Notes on a nanobody against fluorescence recovery protein, one candidate at a time

The trouble with this site is that it is greasy and charged at once. Isoleucines, a methionine and two phenylalanines make a patch that wants to be covered by nonpolar side chains, but arginines, glutamates and an aspartate sit right among them, and each wants a suitable partner. The target is fluorescence recovery protein, a bacterial protein that helps cyanobacteria switch off photoprotection. The binder is a nanobody. Nobody has measured binding for any of these designs: the structures and the outcomes below are all computed predictions.

Target, fluorescence recovery protein: MLRDIKWSPSEKKIAREAFNKAHEREMESIKFSLYEKVAAIKKDKDIWELHNYLSERRDQVDSKYDYRYSVLLNVFARLIMEGFLFEDDLVGLSDEKIAIIDKFCSL
Starting nanobody: QVQLVESGGGLVQPGRSLRLSCAASGYSISSVGVAWYRQAPGKQRELVASIFYDGGTLYADSVKGRFTISRDNGKNTVYLQMNSLKPEDTAVYYCNVNSFGYWGQGTQVTVSS

Structure prediction before any mutation:
């Protein structure tokens, strides 16, 4: 079970760094999209579509970035599937943790 | 079952361009990240470029400004436009849906006089 998984001090550092890198990548992607959408405003409806976009992304980010060790391997699997996190970011995690993440990516 | 087919590789002179394609079947790429990796003989596979599920991108420093990754959801295909090619770009190029999952056969890119 994920709640029974132990995290060594070195693994906690790796996990925090990986989590922060993924968050940075996602926030940069949102910023880039924002610049593009602002430049593309032609009609009043485009303003409200931009608001809806940002609201949806905020909800996604707020719900996704959960740094509780009991769920962190699930969080990493989602971030890998979405493209914000890579295997290289997780170098140093135990083989057991990598295998669990891989299994979640296959679901 | 997910299948990825890389194509577009070849032999080109330095300074030229190539466009690689990664066609996916058995899975929609519209909701996942897709990345290009490359592996030169005797070297480890390295990340080249990635496109996130939301369309954002990430590039290795060695290819920034020269390579462009893009996605066409209608064709279920990801592209890698490679401009200003250098001999150092010589490698087998692979696309991947996630780091642990499905690898294609790769496509050879050779940049040589």
């Amino acid at each position: 079970m994920l709640r029974d998984i132990k995290w060594s001090p070195s693994e906690k550092k790796i996990a925090r760094e990986a989590f922060n890198k993924a968050h940075e990548r996602e926030m940069e992607s949102i910023k880039f999209s924002l610049y593009e959408k602002v430049a593309a405003i032609k009609k009043d409806k485009d303003i409200w579509e931009l608001h809806n976009y940002l609201s949806e992304r905020r909800d996604q980010v707020d719900s996704k970035y959960d740094y509780r060790y009991s769920v962190l391997l699930n969080v990493f699997a989602r971030l890998i599937m979405e493209g914000f996190l890579f295997e290289d970011d997780l170098v140093g995690l135990s083989d057991e943790k990598i295998a669990i993440i891989d299994k979640f990516c296959s679901l | 079952q997910v299948q990825l087919v890389e194509s577009g590789g070849g032999l080109v002179q330095p300074g030229r361009s190539l466009r690689l394609s990664c066609a996916a079947s058995g899975y929609s790429i519209s909701s996942v990240g897709v990345a290009w990796y490359r592996q030169a003989p005797g070297k480890q596979r390295e990340l080249v470029a990635s496109i996130f599920y939301d369309g954002g991108t990430l590039y290795a420093d060695s290819v920034k400004g020269r390579f462009t990754i893009s996605r066409d959801n209608g064709k279920n295909t990801v592209y890698l436009q490679m401009n200003s090619l250098k001999p150092e770009d010589t490698a087998v190029y692979y696309c991947n849906v996630n780091s642990f999952g499905y690898w294609g056969q790769g496509t050879q890119v050779t940049v040589s006089s």

Numbers simply count along each chain as shown, not by an antibody scheme. In the starting model, the binder's second loop (CDR2, around residues 50 to 58) lay over target Arg25, Ser29, Arg57 and the Phe84/Phe86 stretch. Its third loop (CDR3, around 97 to 102) lay over target Ile80, Glu87, Ile98, Ile101 and Asp102. Each candidate was built on the current lead, meaning the best design so far.

Candidate 1 carried three substitutions: tyrosine 53 to phenylalanine, leucine 58 to arginine and phenylalanine 100 to isoleucine. Tyr53 had hydrogen-bonded to target Gln60, paired backbone to backbone with Glu82 and rested on Glu82 and Phe84. Leu58 covered Phe86, and Phe100 covered Ile80, Glu87, Ile98, Ile101 and Asp102. When the three are applied, contact with the target should weaken, by a large margin, so the starting design remained the lead. The model did not settle on a reliable placement, so there were no new contacts to read. One likely factor is Arg58, which put a charge where a nonpolar side chain had met Phe86.

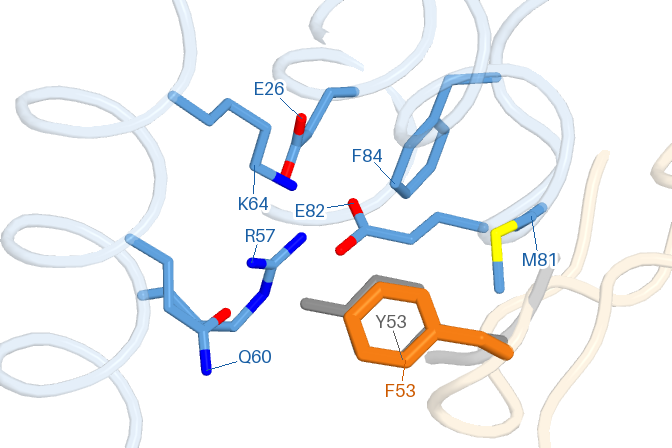
Close-up of tyrosine 53 to phenylalanine near target Arg57, Gln60, Glu82 and Phe84, with the old side chain gray, the new one orange and the target's residues blue. These views use one predicted model apiece and draw its polar contacts as dashes; the text counts only contacts that most of the models share.

Candidate 2 combined glycine 33 to threonine, tyrosine 53 to arginine and phenylalanine 100 to tyrosine. Gly33, in CDR1, had paired backbone to backbone with target Met81; Tyr53 and Phe100 had the contacts already described. Relative to the current lead, this trio probably binds much worse, and it was dropped. Again no trustworthy pose emerged, so the cause stays open. Arg53 did trade an aromatic ring for a charged chain beside Phe84, which may have hurt.

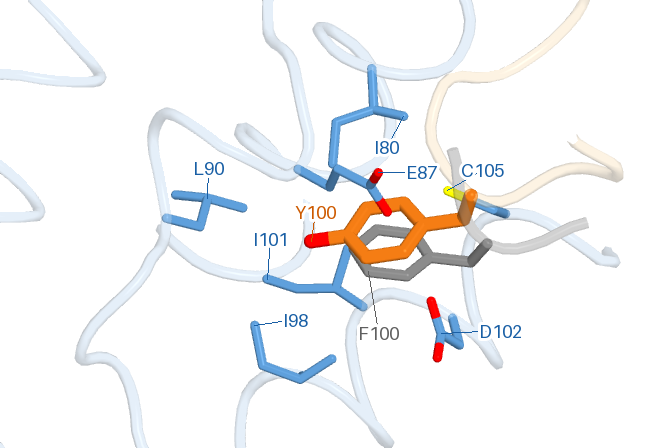
Close-up of phenylalanine 100 to tyrosine near target Ile80, Glu87, Ile98, Ile101 and Asp102.

Candidate 3 changed phenylalanine 52 to tyrosine, leucine 58 to valine and serine 99 to asparagine. Phe52 had packed against target Arg25, Ser29, Gly83 and Phe84, and Leu58 against Phe86. The side chain of Ser99 had hydrogen-bonded to the backbone of Glu87. Following these substitutions, the modelled complex shows severely impaired binding, and the lead did not change. No contacts could be read with confidence. Valine is smaller than leucine, so it may have covered Phe86 less well, but nothing here separates the three.

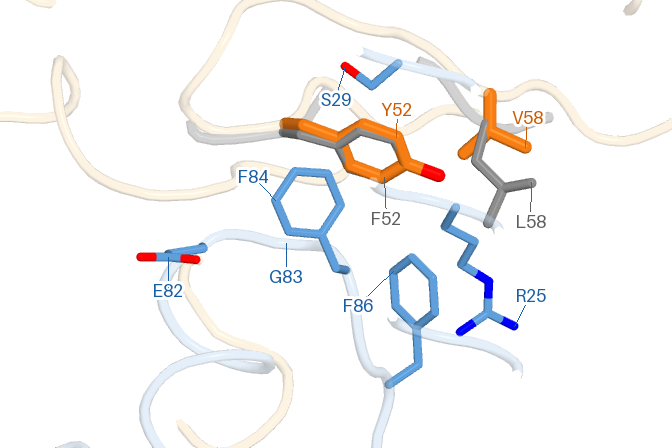
Close-up of phenylalanine 52 to tyrosine and leucine 58 to valine near target Arg25, Ser29, Phe84 and Phe86.

Candidate 4 took phenylalanine 52 to leucine, leucine 58 to tyrosine and phenylalanine 100 to leucine, at three positions whose starting contacts are given above. The predicted binding call was far weaker than the current lead, which stayed in place. The model could not place the new side chains dependably. A plausible contributor is the lost ring at position 100, since leucine offers less surface to the isoleucines there.

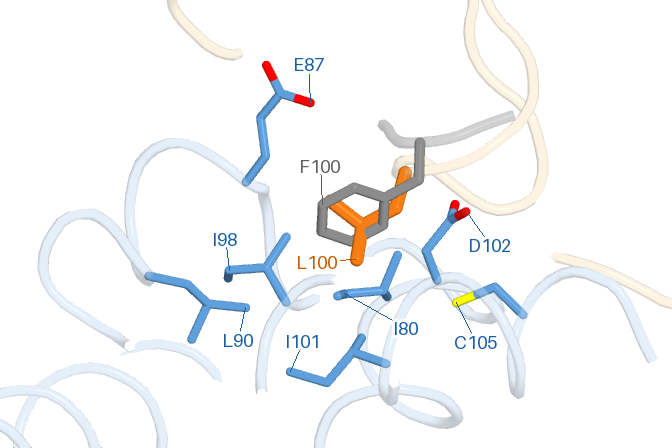
Close-up of phenylalanine 100 to leucine near target Ile80, Glu87, Ile98, Ile101 and Asp102.

Candidate 5 was a small pair: glycine 33 to alanine and glycine 101 to serine. Gly33 held its backbone pairing with target Met81, while Gly101, in CDR3, had no steady contact with the target. Here's the takeaway for the pair: predicted binding deteriorates, and sharply, so neither substitution was kept. The pose was too uncertain to interpret, and the earlier contacts do not explain so large a drop from such modest changes.

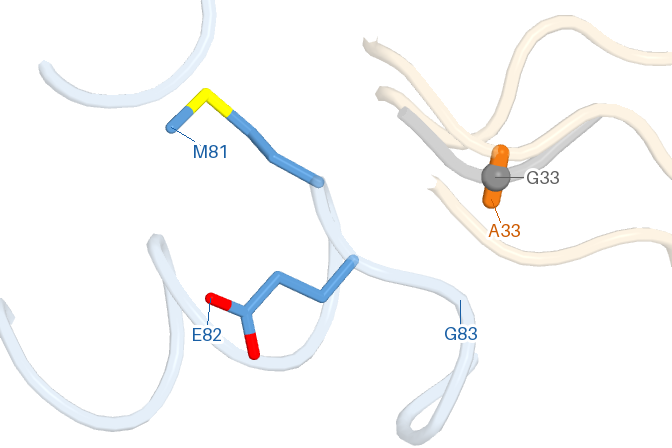
Close-up of glycine 33 to alanine near target Met81, Glu82 and Gly83.

Candidate 6 paired phenylalanine 52 to asparagine with tyrosine 53 to phenylalanine. Phe52 still packed on target Arg25, Ser29, Gly83 and Phe84, and Tyr53 still had its Gln60 hydrogen bond, its backbone pairing with Glu82 and its packing on Glu82 and Phe84. Per the run, the pair appears to boost binding by a large margin, and it became the current lead. Asn52 now hydrogen-bonded to Ser29 and kept Gly83 and Phe84. Phe53 gave up Gln60 but packed on Arg57, Glu82 and Phe84, with the backbone pairing intact. The neighboring Asp54 swapped its hydrogen bond to Ser29 for one to the target's own Tyr53. A likely reason is that asparagine's polar side chain suits Ser29 in a way phenylalanine's cannot, though the two changes were never separated.

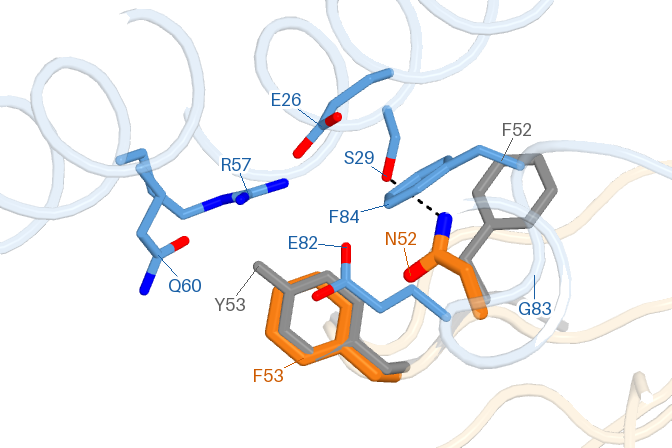
Close-up of tyrosine 53 to phenylalanine and phenylalanine 52 to asparagine near target Ser29, Arg57, Gln60, Glu82 and Phe84.

Candidate 7 changed glycine 33 to leucine and serine 50 to tyrosine. Gly33 paired with the backbone of target Met81, and Ser50, at the start of CDR2, packed on Phe86. When both are applied, predicted contact with the target should weaken greatly, so the lead from candidate 6 stood. No dependable pose came back. Both substitutions put much larger side chains where small ones had sat against the target, and crowding is a reasonable guess.

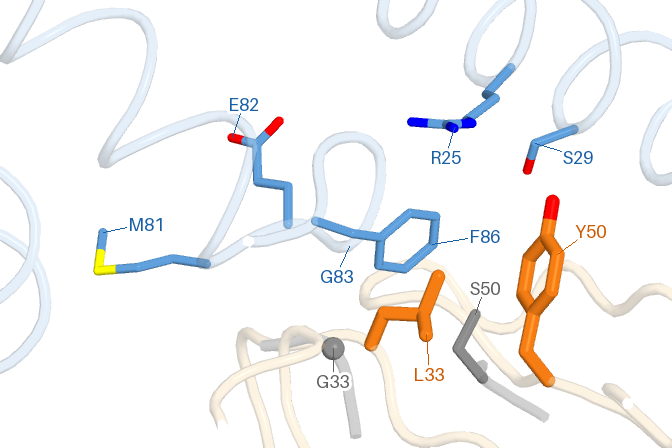
Close-up of glycine 33 to leucine and serine 50 to tyrosine near target Met81, Glu82 and Phe86.

Candidate 8 changed asparagine 52 to threonine and phenylalanine 100 to lysine. Asn52 had its hydrogen bond to target Ser29 and its packing on Gly83 and Phe84; Phe100 covered Ile80, Glu87, Ile98, Ile101 and Asp102. Relative to the current lead, this version probably binds far worse, and it was set aside. Thr52 kept the packing but not the hydrogen bond. Lys100 lost all of phenylalanine's contacts and gained only a hydrogen bond to the backbone of Cys105. Phe53 also left Arg57, and Asp54 left target Tyr53. A charged chain is probably a poor stand-in for a ring over isoleucines.

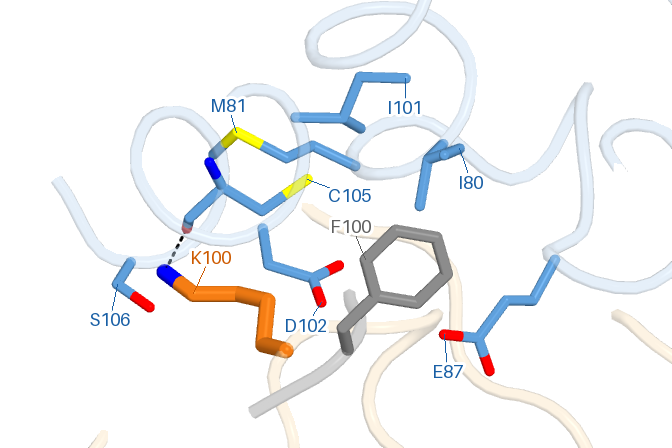
Close-up of phenylalanine 100 to lysine near target Ile80, Glu87, Ile101, Asp102 and Cys105.

Candidate 9 changed aspartate 54 to glutamate, phenylalanine 100 to tyrosine and tyrosine 102 to phenylalanine. Asp54 had a salt bridge with target Arg57, packed on it, and both hydrogen-bonded to and packed on target Tyr53. Phe100 had its usual set, and Tyr102 only grazed Ser106. Following these substitutions, the predicted complex shows badly impaired binding, and the lead held. Yet Glu54 kept the salt bridge and both Tyr53 contacts, Tyr100 kept every phenylalanine contact and added Leu90, and Phe102 reached Leu107. The visible losses were the packing of Glu54 and Phe53 on Arg57, which seem too small to account for the result.

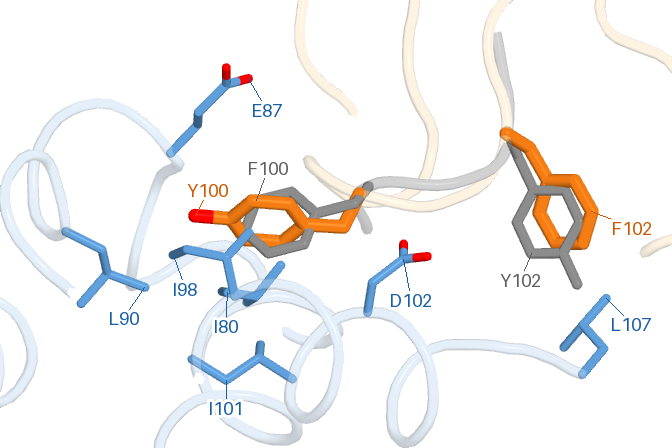
Close-up of phenylalanine 100 to tyrosine and tyrosine 102 to phenylalanine near target Ile80, Leu90, Ile101, Asp102 and Leu107.

Candidate 10 changed aspartate 54 to tyrosine and glycine 101 to leucine. Asp54 had the Arg57 and Tyr53 contacts just described, and Gly101 made only passing contact with target Asp102. The predicted binding call was heavily weakened relative to the current lead, which was retained. Tyr54 packed on Arg57 and Phe84 but lost the salt bridge and target Tyr53, Leu101 packed on Asp102, and Phe53 came away from Arg57 and Phe84. Removing the negative charge opposite Arg57 is one probable cost.

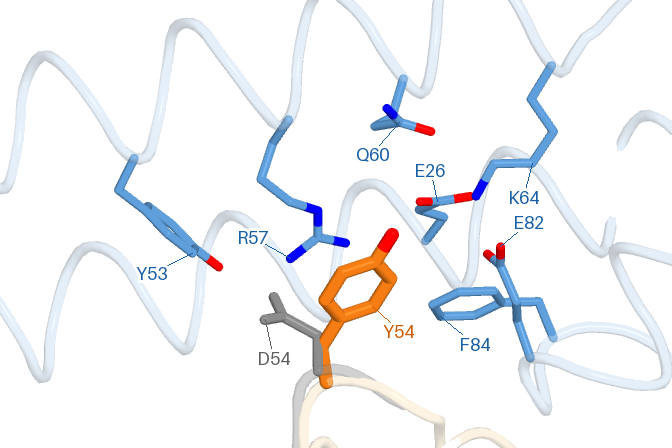
Close-up of aspartate 54 to tyrosine near target Tyr53, Arg57, Glu82 and Phe84.

Candidate 11 changed tyrosine 27 to arginine, serine 99 to histidine and tyrosine 102 to arginine. Tyr27, in CDR1, had no steady target contact, Ser99 packed on target Cys105, and Tyr102 grazed Ser106. Here's the takeaway for the trio: predicted binding improves, plainly though less dramatically than with candidate 6, and all three substitutions were carried into a new lead. Arg102 formed a salt bridge with Asp102, where opposite charges should suit each other. His99 packed on Glu87 and hydrogen-bonded to it through its backbone, as did Phe100, which also reached Cys105. Val97 now packed on Met81. Arg27 still touched nothing steadily, and no single change can claim the gain.

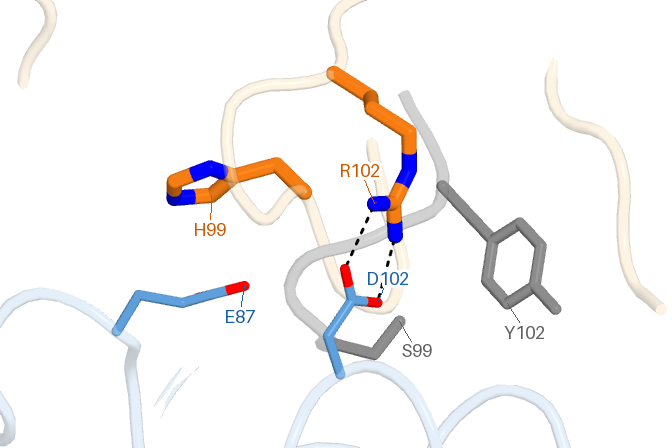
Close-up of serine 99 to histidine and tyrosine 102 to arginine near target Glu87 and Asp102, with the old binder laid onto the new pose.

Candidate 12 changed phenylalanine 53 to glycine, leucine 58 to tryptophan and phenylalanine 100 to glutamate. Phe53 had packed on target Arg57, Glu82 and Phe84 and paired with the Glu82 backbone. Leu58 packed on Arg25 and Phe86, and Phe100 on Glu87, Ile98, Ile101, Asp102 and Cys105. Per the run, the set appears to compromise binding severely, and the lead was unchanged. There was no settled pose to inspect. Glu100 would have brought a negative charge towards Glu87 and Asp102, a likely source of repulsion.

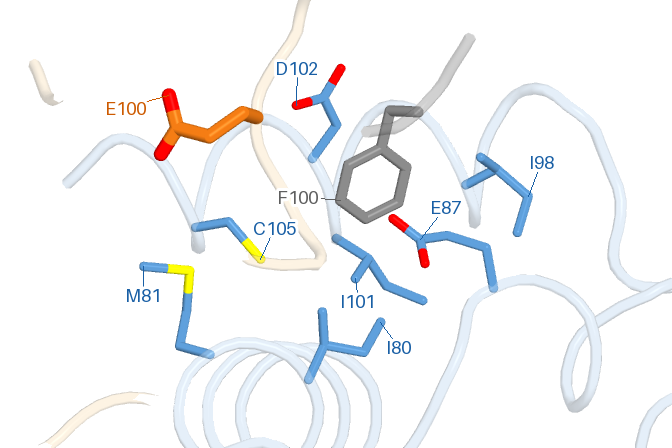
Close-up of phenylalanine 100 to glutamate near target Glu87, Ile98, Ile101 and Asp102, with the variant laid onto the earlier design's pose.

Candidate 13 changed glycine 33 to alanine and asparagine 52 to leucine. Gly33 still paired with the Met81 backbone, and Asn52 hydrogen-bonded to target Ser29 while packing on Gly83 and Phe84. When the pair is applied, predicted contact with the target should weaken strongly, and both were discarded. Ala33 kept its pairing and added packing on Glu82, and Phe100 gained Ile80. Leu52 kept its packing but lost Ser29, Ser50 left Phe86, and Asp54 left target Tyr53. Leucine's inability to hydrogen-bond through its side chain probably mattered.

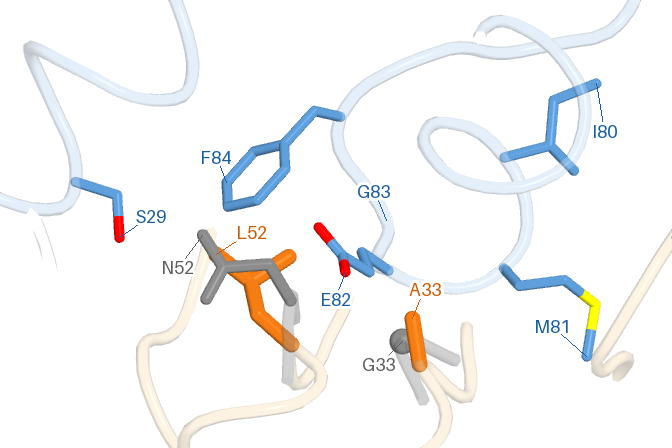
Close-up of asparagine 52 to leucine and glycine 33 to alanine near target Ser29, Met81, Glu82, Gly83 and Phe84.

Candidate 14 changed phenylalanine 53 to tyrosine, histidine 99 to serine and phenylalanine 100 to isoleucine. Phe53 and Phe100 had the contacts listed for candidate 12, plus Phe100's backbone hydrogen bond to Glu87; His99 packed on Glu87 and hydrogen-bonded to it through its own backbone. Relative to the current lead, this version probably binds much worse, and nothing was kept. Tyr53 regained Gln60 but lost Arg57, and Ser99 made only fleeting contacts. Ile100 held Ile80, Glu87 and Ile98 but lost Ile101, Asp102, Cys105 and the backbone bond. The smaller, ringless side chain likely covered less of the patch.

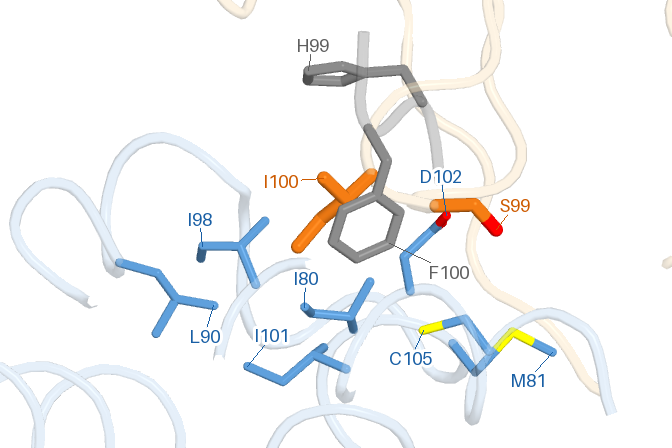
Close-up of phenylalanine 100 to isoleucine and histidine 99 to serine near target Ile80, Ile98, Ile101, Asp102 and Cys105.

Candidate 15 changed phenylalanine 53 to tryptophan, aspartate 54 to glutamine and phenylalanine 100 to leucine. In the lead, Phe53 packed on target Arg57, Asp54 bridged to that same arginine and touched target Tyr53, and Phe100 spread across the isoleucines. Following these substitutions, the modelled complex shows greatly impaired binding, so the lead persisted. Trp53 kept Glu82 and Phe84 but not Arg57. Gln54 packed on Arg57 without a salt bridge, as expected of a neutral side chain, and Leu100 kept only Glu87 and Asp102.

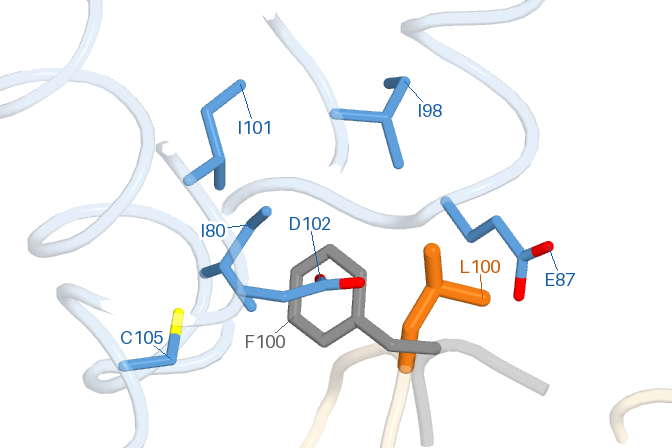
Close-up of phenylalanine 100 to leucine near target Ile80, Glu87, Ile98, Ile101 and Asp102.

Candidate 16 changed phenylalanine 53 to tyrosine, aspartate 54 to glycine and arginine 102 to lysine. Phe53 and Asp54 both engaged target Arg57, and Arg102 had its salt bridge with Asp102. The predicted binding call was far weaker than the current lead, which stayed. Lys102 preserved the salt bridge, and Tyr53 regained Gln60 while losing Arg57. Gly54 only brushed Ser33 and Arg57, and His99 shifted from Glu87 to Cys105. Glycine has no side chain with which to answer Arg57, a probable part of the loss.

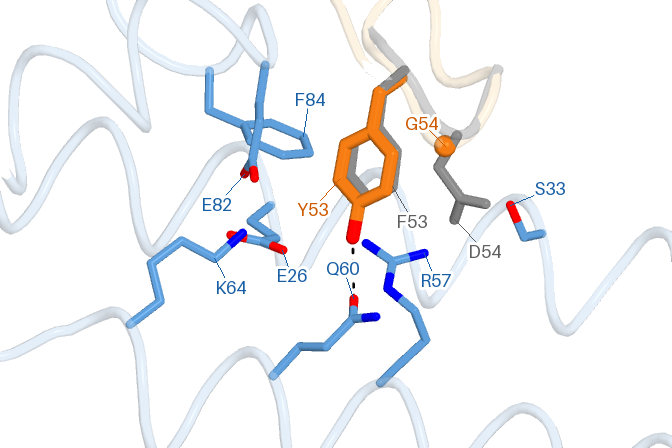
Close-up of phenylalanine 53 to tyrosine and aspartate 54 to glycine near target Ser33, Arg57, Gln60, Glu82 and Phe84.

Candidate 17 changed serine 31 to leucine, phenylalanine 53 to tryptophan and phenylalanine 100 to tyrosine. Ser31, in CDR1, made slight contact with target Met81 and Glu82; Phe53 and Phe100 were as before. Here's the takeaway for the trio: predicted binding deteriorates by a wide margin, and the lead survived. Leu31 hardly met Glu82, while Trp53 kept all of phenylalanine's contacts. Tyr100 gained Ile80 but lost Cys105 and its backbone bond to Glu87. The backbone bond from His99 and the Arg102 salt bridge went too, and the loss of these polar links may explain part of the fall.

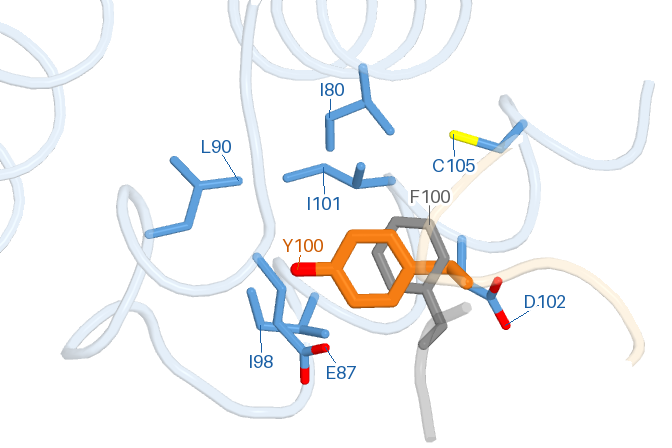
Close-up of phenylalanine 100 to tyrosine near target Ile80, Glu87, Ile98, Ile101, Asp102 and Cys105.

Candidate 18 changed asparagine 52 to tryptophan, leucine 58 to methionine and asparagine 98 to methionine. Asn52 hydrogen-bonded to target Ser29, Leu58 packed on Arg25 and Phe86, and Asn98 packed on Met81. Per the run, the trio appears to compromise binding badly, and it was rejected. The pose was unreliable, so the contacts cannot say why. Tryptophan is far bulkier than asparagine, which may have disturbed the fit near Ser29.

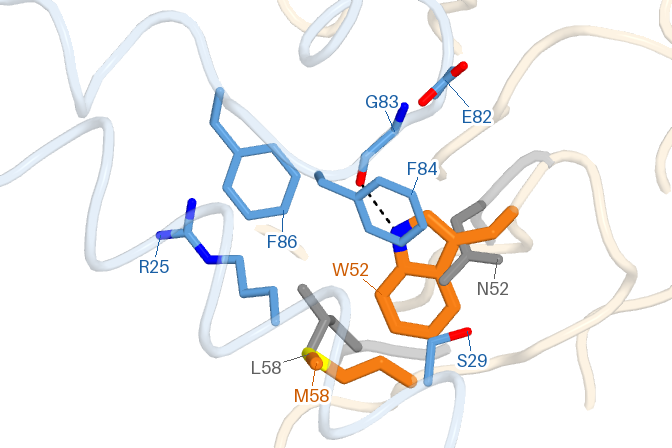
Close-up of asparagine 52 to tryptophan and leucine 58 to methionine near target Arg25, Ser29, Phe84 and Phe86.

That left the lead from candidate 11 as the overall best, predicted to bind far better than the starting design. It differs from the start by Arg27, Asn52, Phe53, His99 and Arg102.

Final nanobody: QVQLVESGGGLVQPGRSLRLSCAASGRSISSVGVAWYRQAPGKQRELVASINFDGGTLYADSVKGRFTISRDNGKNTVYLQMNSLKPEDTAVYYCNVNHFGRWGQGTQVTVSS

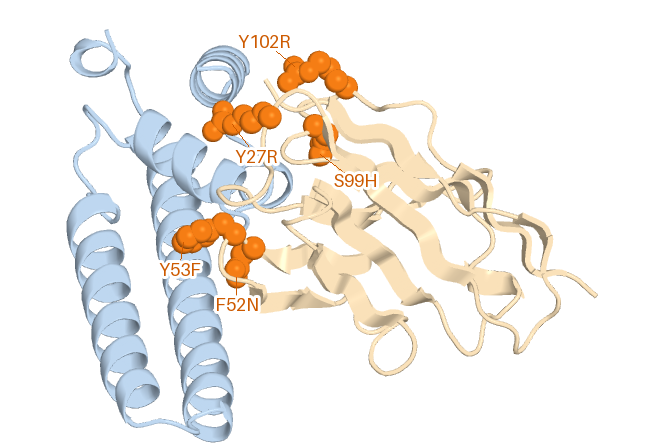
The whole final complex, with the target pale blue, the binder pale orange and the side chains that differ from the start shown as orange spheres.

So what does this target want from a binder? The predictions favor phenylalanine at 100, over Ile98 and Ile101: isoleucine, leucine, tyrosine, lysine and glutamate all appeared only in losing sets, though never alone. At 52 they favor a small polar residue that can hydrogen-bond to Ser29. Asparagine did so in the model, while threonine and leucine kept the packing but lost that bond. At 53, phenylalanine suits the spot between Arg57, Glu82 and Phe84, but it also appeared in a losing set, so it is not sufficient by itself. At 54, keep aspartate facing Arg57 and target Tyr53; even glutamate, which held the salt bridge, came with a large predicted loss.

Around the edges, the predictions favor keeping leucine at 58 against Phe86, and glycine at 33, where the backbone pairs with Met81. Alanine at 33 kept that pairing, yet both sets containing it fell. A positive charge at 102 can meet Asp102, and histidine at 99 goes with contacts to Glu87, but their separate worth is untested. What to avoid is charge over the isoleucine patch, loss of the negative charge facing Arg57, and bulk at 33 or 50. Since nearly every verdict covers several substitutions at once, single changes to the final design would be the most useful thing to try next.